The target was a bacterial DUF1801 domain-containing protein.

Target sequence: MLKCNTIDEYIEQTPKDVQIILRKVRKLISELAPEASEKMAYGLATFYLNGNLVHFGAMKNHLGFYPSPSGIKAFEKELEGKYMYSKGAIQFPYDQEIPYELIGRITRFRIKENRSKD

Starting nanobody, numbered sequentially along the chain: QVQLVESGGGLVQAGGSLRLSCAASGFTVSDYQMGWYRQAPGKQRELVAAIKSDGRTSYADFVKGRFTISRGNAKNTVYLQMNSLSVEDTAVYYCATAIDRGPLHFADFYWGQGTQVTVSS

Backbone model:
């Protein structure tokens, strides 16, 4: 992937069918956190709200979603048996239906955490 | 560089067994989550089983106790023991891993090339 300065530029470099997914994820997050700013960080589309909120990006065969370790831990019961995940990342394969409702719930959890920081 | 190479697929009669192997290089299999996915023609790719770095395992509901994921740390290899196979298990099986990188635990996800499993009645 070429270096990108904006989420728009990042999305435009991805295949057309992936662009549809990324635009839906971006729209969902921006609607849940309208005061959050957008940037590219760590090579990923990034939302910032009193700290890093969530990241996402296009991988070869999956959408990567990065809600930080606390987001993973809070939703682990819903991830086990359905998705692979690490301490900070969840793999959503493109050839499965992307769970936008779940992504939204994890994002709301992260919004609550970031708003409660001093 | 990270590489995952699956083997052990083939043709097997219904009710039979197969053991799939995933040889890993470029990382240590016990340090990260490893998993098996499968994809039948015209169907969505679906998680079959996963093993976490601490050794805990999880399985998709359709497995119903028939499959066991394990790892051989000395051979840096992950296995899927498949028993009581039926025609619905016919698919390409893929090994996968999530490797944590950087200070925020961002992960790179990797897939193997797949191995064909065909179950005949």
């Amino acid at each position: 992937m070429l270096k990108c300065n904006t989420i728009d530029e990042y999305i435009e470099q991805t295949p057309k069918d992936v662009q549809i997914i990324l635009r839906k994820v971006r729209k969902l997050i921006s609607e849940l956190a309208p005061e959050a700013s957008e940037k590219m960080a760590y090579g990923l589309a990034t939302f910032y709200l009193n700290g890093n909120l969530v990241h996402f990006g296009a991988m070869k065969n999956h959408l990567g979603f990065y809600p930080s370790p606390s987001g993973i831990k809070a939703f682990e019961k819903e991830l086990e048996g359905k998705y692979m995940y690490s301490k900070g990342a969840i793999q959503f394969p493109y050839d499965q239906e992307i769970p936008y409702e779940l992504i939204g719930r994890i994002t709301r959890f992260r919004i609550k955490e970031n708003r409660s920081k001093d | 560089q990270v590489q995952l190479v699956e083997s052990g697929g083939g043709l097997v009669q219904a009710g039979g067994s197969l053991r799939l192997s995933c040889a890993a290089s470029g990382f240590t299999v016990s340090d990260y989550q490893m998993g098996w996915y499968r994809q039948a023609p015209g169907k969505q790719r679906e998680l079959v089983a996963a093993i976490k770095s601490d050794g805990r395992t999880s399985y998709a509901d359709f497995v119903k106790g028939r499959f066991t994921i394990s790892r051989g740390n000395a051979k840096n290899t992950v296995y899927l023991q498949m028993n009581s196979l039926s025609v619905e298990d016919t698919a390409v099986y893929y090994c996968a891993t999530a490797i944590d990188r950087g200070p925020l635990h961002f992960a790179d996800f990797y897939w193997g090339q797949g191995t064909q499993v065909t179950v005949s009645s």

Every structure and outcome here reflects a computed view of the interface, not a laboratory measurement.

The first mutant, F109R in the binder's CDR3 loop, came out about level with the starting design in the prediction. Phe109 had rested against the target's His62, Met84 and Gln91. In a shifted pose, the arginine lay against target Lys60, bringing like charges together. New contacts elsewhere, including a hydrogen bond from binder Asp100 to target Tyr66, may have offset that cost. The starting design remained the reference, the best design so far and the basis for the next mutant.

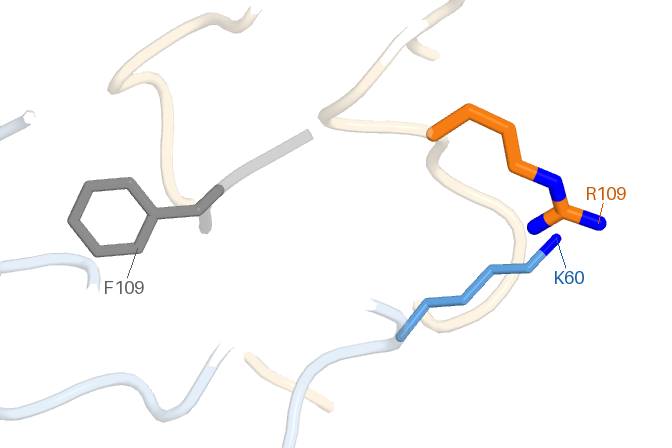
F109R near target Lys60, with the old binder laid onto the new pose, the old side chain in gray, the new one in orange and the target residue in blue. Each close-up shows one of several predicted models, with close polar atoms joined by dashes; some don't hold up in repeat predictions, and the text doesn't count them.

Combining G35K in CDR1 with D100S in CDR3 gave a far poorer predicted binder. Gly35 had just grazed target Met84, and Asp100 had hydrogen-bonded to target Ser86. The mutant could not be placed reliably on the target. A long, charged lysine may not have fitted where glycine sat, but either replacement could have been responsible.

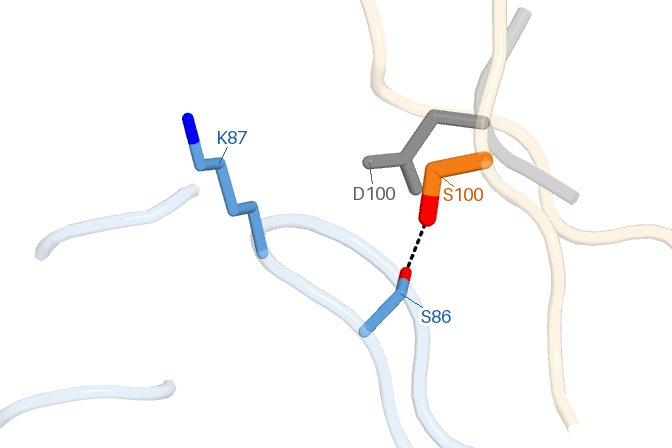
D100S beside target Ser86 and Lys87.

With F106E and A107G, both in CDR3, predicted affinity rose sharply, and this mutant became the reference. Phe106 had nestled among the target's Tyr42, Leu44, His55 and Tyr66, and the backbone of Ala107 had hydrogen-bonded to that same Tyr66. Neither new residue held a consistent contact. Instead the pose shifted: binder Gln33 gained a hydrogen bond to target Gln91, binder Lys52 gained one to the backbone of target Tyr85, and some framework contacts disappeared. A more polar, flexible loop may have let the rest of the binder settle better, though the two replacements were not tested separately.

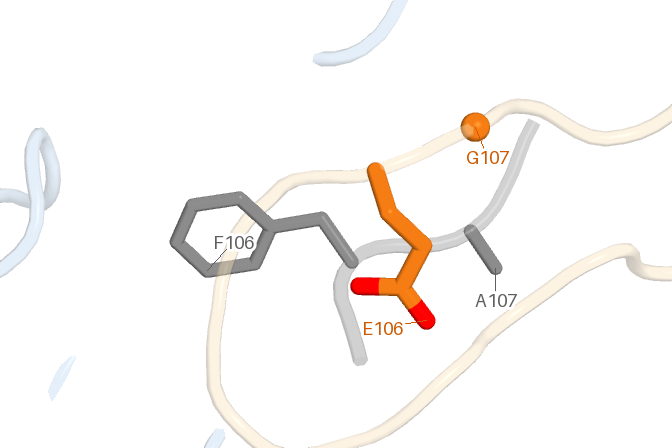
F106E and A107G, with the old binder laid onto the new pose and no target residue close enough to draw.

Further along CDR3, the pair D108S and F109V came out far behind in the prediction. Asp108 had hydrogen-bonded to target His62 and to the backbone of target Lys60 and Asn61, whereas serine only brushed His62. Valine touched the target's His62 and Gln91 but lacked the phenylalanine's reach to Met84 and Pro93. Shortening both side chains probably loosened the hold on this patch.

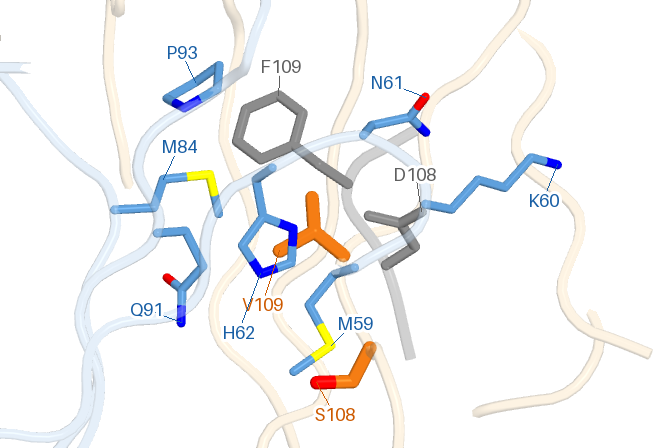
D108S and F109V among target Met59, Lys60, Asn61, His62, Met84, Gln91 and Pro93.

A mutant carrying Q33H in CDR1 and Y59W in CDR2 underperformed badly in silico. Histidine preserved the glutamine's hydrogen bond to the backbone of target Tyr85, but not the one to target Gln91. Binder position 59 only skimmed target Gly81 with either ring. The pose also moved, and binder Lys52 lost its bond to the target backbone. Glutamine's flexible amide may have been better suited to bridging two partners.

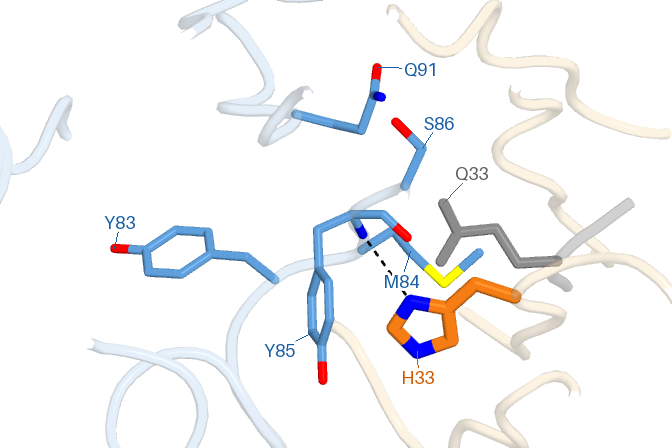
Q33H with target Tyr83, Met84, Tyr85, Ser86 and Gln91.

K52L in CDR2 was paired with G107V in CDR3, and predicted affinity fell steeply. Lys52 had lain along target Tyr85 and hydrogen-bonded to its backbone, a bond that a leucine side chain cannot make. Gly107 had no stable partner, but a branched valine could have restricted the loop. No trustworthy pose emerged to check either idea.

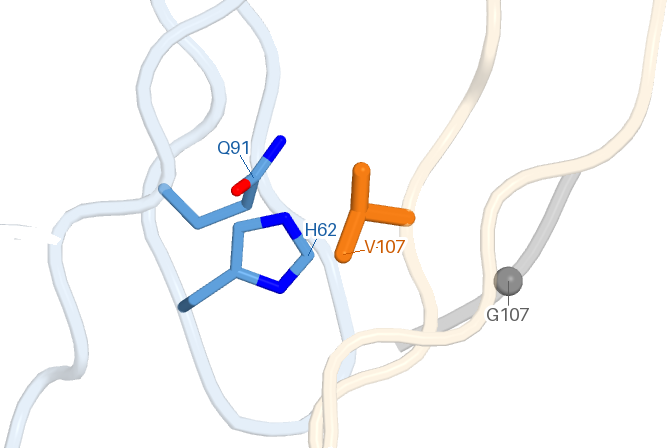
G107V near target His62 and Gln91, with the mutant laid onto the earlier design's pose.

K52M, together with P103M in CDR3, produced a much poorer predicted binder. Met52 still leaned on target Tyr85 but made no hydrogen bond, and Met103 gave up the proline's faint contacts with target Leu44 and Tyr66. The bond between binder Gln33 and target Gln91 also went. Both mutants at position 52 suggested that the lysine's polar tip mattered, although each carried a second replacement.

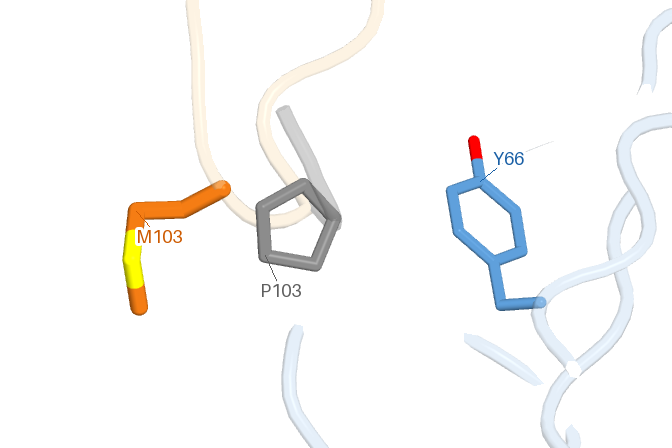
P103M beside target Tyr66.

The single CDR3 replacement H105G outperformed the reference in silico and was carried forward. His105 had rested on target Met59, while glycine sat lightly near the target's Tyr66, Ser86, Ala89 and Gln91. Firmer contacts appeared elsewhere, with binder Gln33, Tyr37 and Gln44 meeting target Tyr85, Pro93 and Gln96, respectively. Removing the side chain seemed to help CDR1 and the framework sit closer.

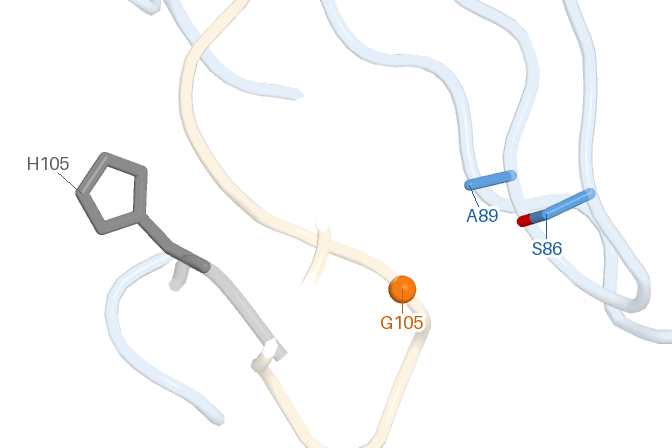
H105G near target Ser86 and Ala89, with the old binder laid onto the new pose.

At the same position, G105V lowered predicted affinity. Valine found no lasting partner on the target, and the contacts just gained by binder Gln33, Tyr37 and Gln44 were lost again. That reversal supported the idea that glycine's small size or backbone freedom helped seat the wider interface.

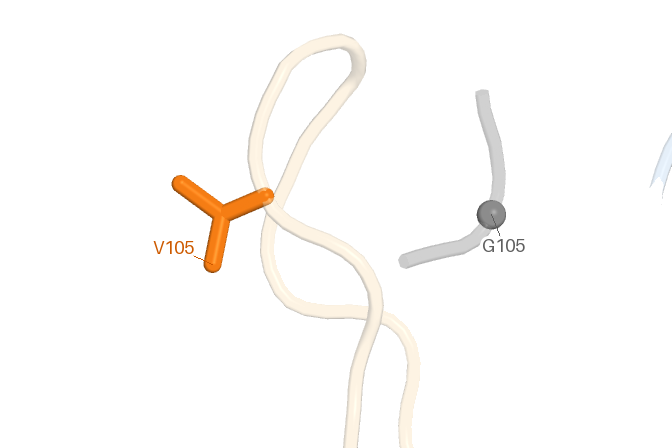
G105V, with the old binder laid onto the new pose and no target residue near enough to show.

The CDR3 replacements T97V and F109N came out behind in the prediction. Binder position 97 remained at the fringe of target Met84. Asn109 kept the backbone hydrogen bond to target Asn61 and added a bond to target Gln91, but lost the ring's snug fit against the target's His62, Met84 and Pro93. Binder Gln33 meanwhile lost its own bond to Gln91. A small amide was plausibly a poor exchange on this partly nonpolar surface.

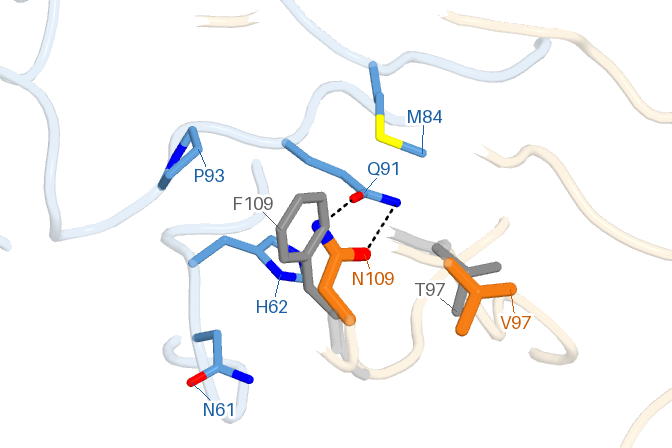
T97V and F109N with target Asn61, His62, Met84, Gln91 and Pro93.

G105M made a far poorer predicted binder. Methionine held no regular contact where glycine had approached target Ser86 and Ala89, and binder Phe109 no longer pressed against target Asn61. These small changes did not explain the size of the drop. Still, glycine had now beaten histidine, valine and methionine in single-replacement comparisons.

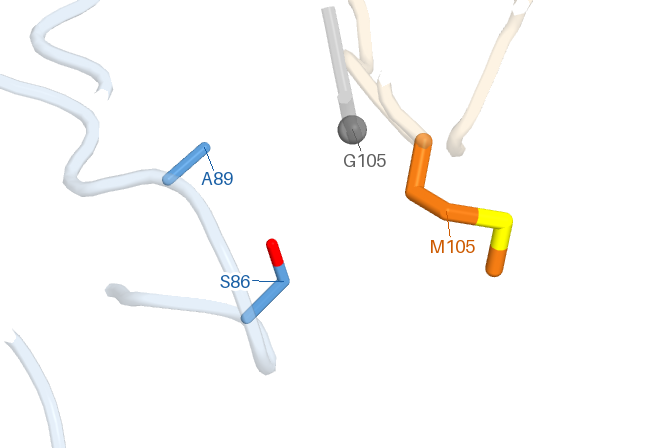
G105M beside target Ser86 and Ala89.

When S58N in CDR2 was combined with F109M, predicted affinity rose, and both replacements entered the reference. Ser58 had hardly reached the target's Glu80 and Gly81, but the longer asparagine lay against Glu80 and hydrogen-bonded to the Gly81 backbone. Met109 retained the backbone bond to target Asn61 and contact with target His62 and Pro93, while neighboring binder Asp108 gained a bond to the backbone of target Lys60. Either replacement, or both, could have supplied the benefit.

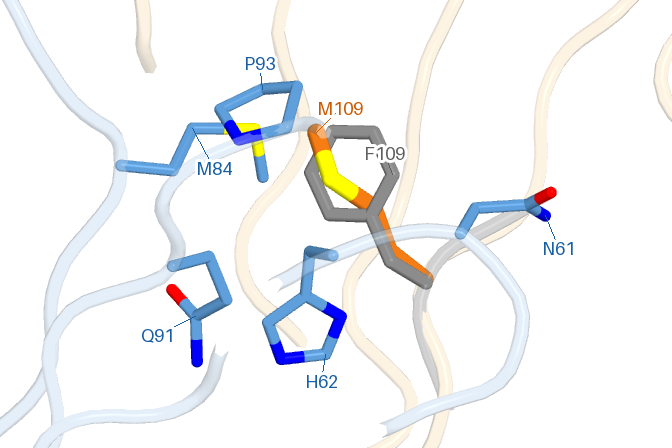
F109M among target Asn61, His62, Met84, Gln91 and Pro93.

P103Y left predicted affinity essentially unchanged and was not kept. Proline and tyrosine both rested against target Tyr42, and no other contacts changed. This CDR3 position apparently had room for a larger ring but gained nothing from it.

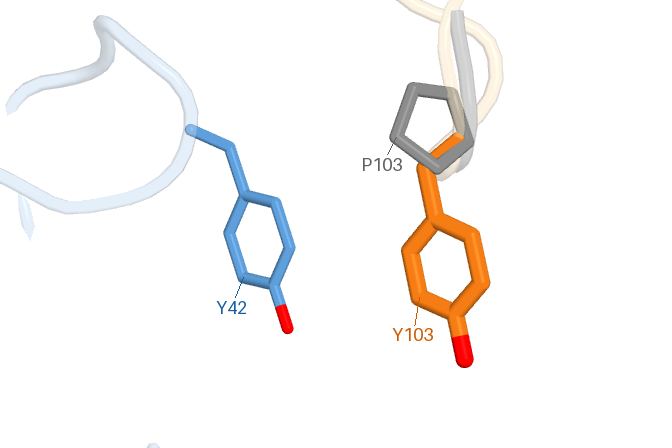
P103Y next to target Tyr42.

The mutant with M34G in CDR1 and E106Q in CDR3 roughly tied in silico, so the reference stood. Binder position 34 was marginal to target Met84 before and after. Gln106 kept the glutamate's contact with target Tyr66, reached target Leu44 and hydrogen-bonded to the backbone of target Tyr42. The negative charge therefore seemed dispensable, though a gain there could have masked a cost of removing Met34.

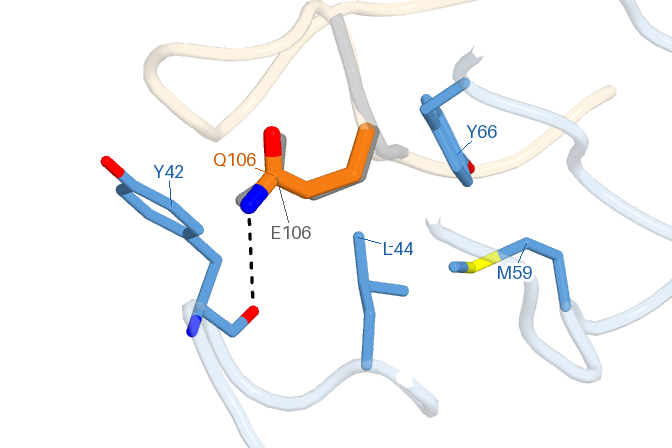
E106Q with target Tyr42, Leu44, Met59 and Tyr66.

M34V plus A98R, near the base of CDR3, fell far behind in the prediction. Met34 had made little contact, while Ala98 had sat directly against target Gln91. The mutant had no dependable pose. Arginine may have been too bulky for the alanine's space, but an effect of valine on the nanobody's own fold could not be excluded.

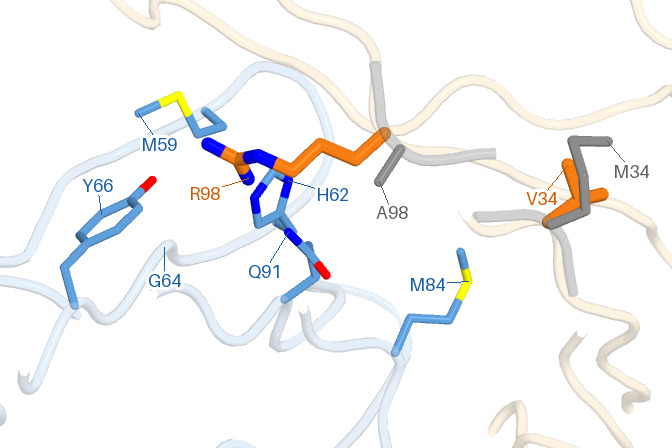
A98R and M34V near target Met59, His62, Gly64, Tyr66, Met84 and Gln91, with the mutant laid onto the earlier design's pose.

G107A and M109F restored two starting residues, and predicted affinity dropped a long way. Locally the exchange looked attractive: Ala107 made a backbone hydrogen bond to target His62, and Phe109 reached target Met84 and Gln91. Elsewhere, however, binder Arg45 and Asp108 lost their hydrogen bonds to target Gln96 and Lys60, respectively, and binder Gln33 eased away from target Tyr85. The local gains may have come at the expense of the overall fit.

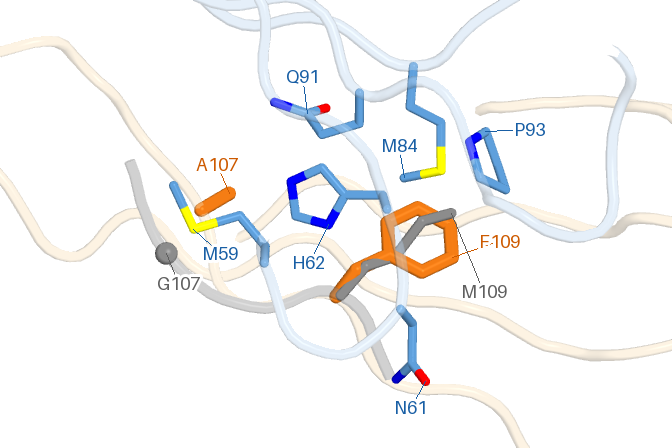
G107A and M109F among target Met59, Asn61, His62, Met84, Gln91 and Pro93.

Together, M34D and G107P underperformed by a wide margin in silico. Like their predecessors, both new residues only skirted the target, yet hydrogen bonds from binder Gln33 to target Gln91 and from binder Arg45 to target Gln96 vanished. Proline may have forbidden a loop shape open to glycine, and aspartate put a charge at a position that usually faces a nanobody's core.

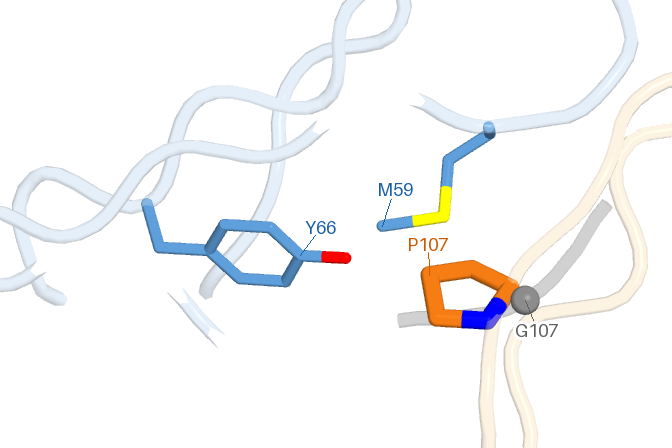
G107P near target Met59 and Tyr66.

Pairing Q33I in CDR1 with N58R in CDR2 put the mutant far behind the reference in the prediction. Gln33 had hydrogen-bonded to target Gln91 and to the backbone of target Tyr85, while Asn58 had rested on target Glu80 and bonded to the backbone of target Gly81. An isoleucine side chain cannot form the glutamine's bonds, and arginine may have been too long for the asparagine's place. The modelled pose was too uncertain to show which mattered more.

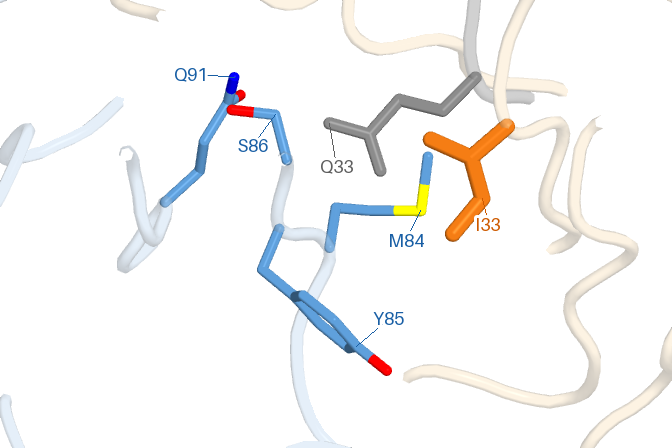
Q33I with target Met84, Tyr85, Ser86 and Gln91.

N58H with E106F yielded a poorer predicted binder. His58 kept the asparagine's contacts with target Glu80 and Gly81 and also touched target Tyr85. Phe106 lay against the target's Leu44 and Met59 instead of Tyr66. These contacts offered no clear explanation for the decline.

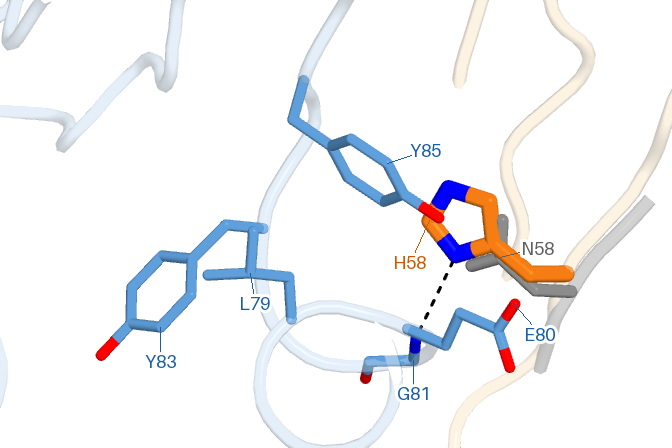
N58H with target Leu79, Glu80, Gly81, Tyr83 and Tyr85.

The best design overall carried S58N, H105G, F106E, A107G and F109M. It was a far better predicted binder than the starting nanobody, and its interface was modelled with confidence.

Final sequence: QVQLVESGGGLVQAGGSLRLSCAASGFTVSDYQMGWYRQAPGKQRELVAAIKSDGRTNYADFVKGRFTISRGNAKNTVYLQMNSLSVEDTAVYYCATAIDRGPLGEGDMYWGQGTQVTVSS

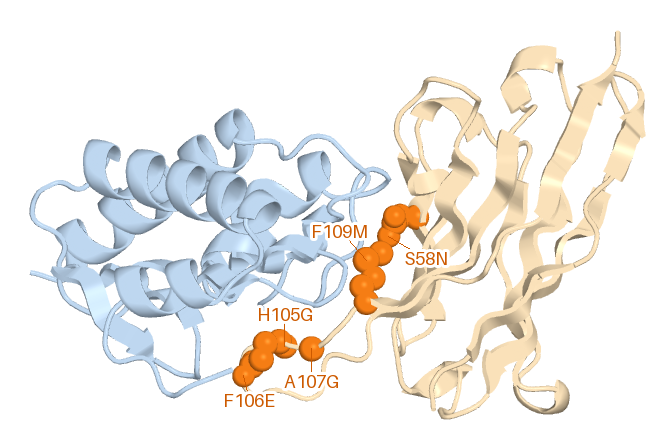
The whole final complex, with the target in pale blue, the binder in pale orange and the side chains that differ from the start as orange spheres.

The predictions favored a binder that offered hydrogen bonds to the target's exposed loop backbone. Binder Gln33 bridged target Tyr85 and Gln91, binder Lys52 also bonded to the Tyr85 backbone, and binder Asn58 and Asp108 reached the backbone of target Gly81 and Lys60. Around these polar side chains, the binder's Arg45 and Arg56 formed salt bridges with target Asp95 and Glu76. Nonpolar contact came from binder Tyr37, Leu47 and Trp111 around the target's Tyr83, Met84 and Pro93, and from binder Leu104 against target Tyr42, His55 and Tyr66. Those arginines and nonpolar residues were never varied, so their importance was inferred from the modelled structure alone.

In CDR3, the predictions favored glycine at 105 most clearly. Paired replacements also pointed toward glycine at 107, a polar residue at 106, a small one at 98 and a flexible, nonpolar methionine at 109. The changes to avoid were adding side chains at the two glycines, crowding position 98, and removing the hydrogen-bonding groups at 33, 52 or 108. Extra CDR3 contacts did not by themselves raise predicted affinity, and the favored loop appeared to be one that let the rest of the nanobody settle against the target.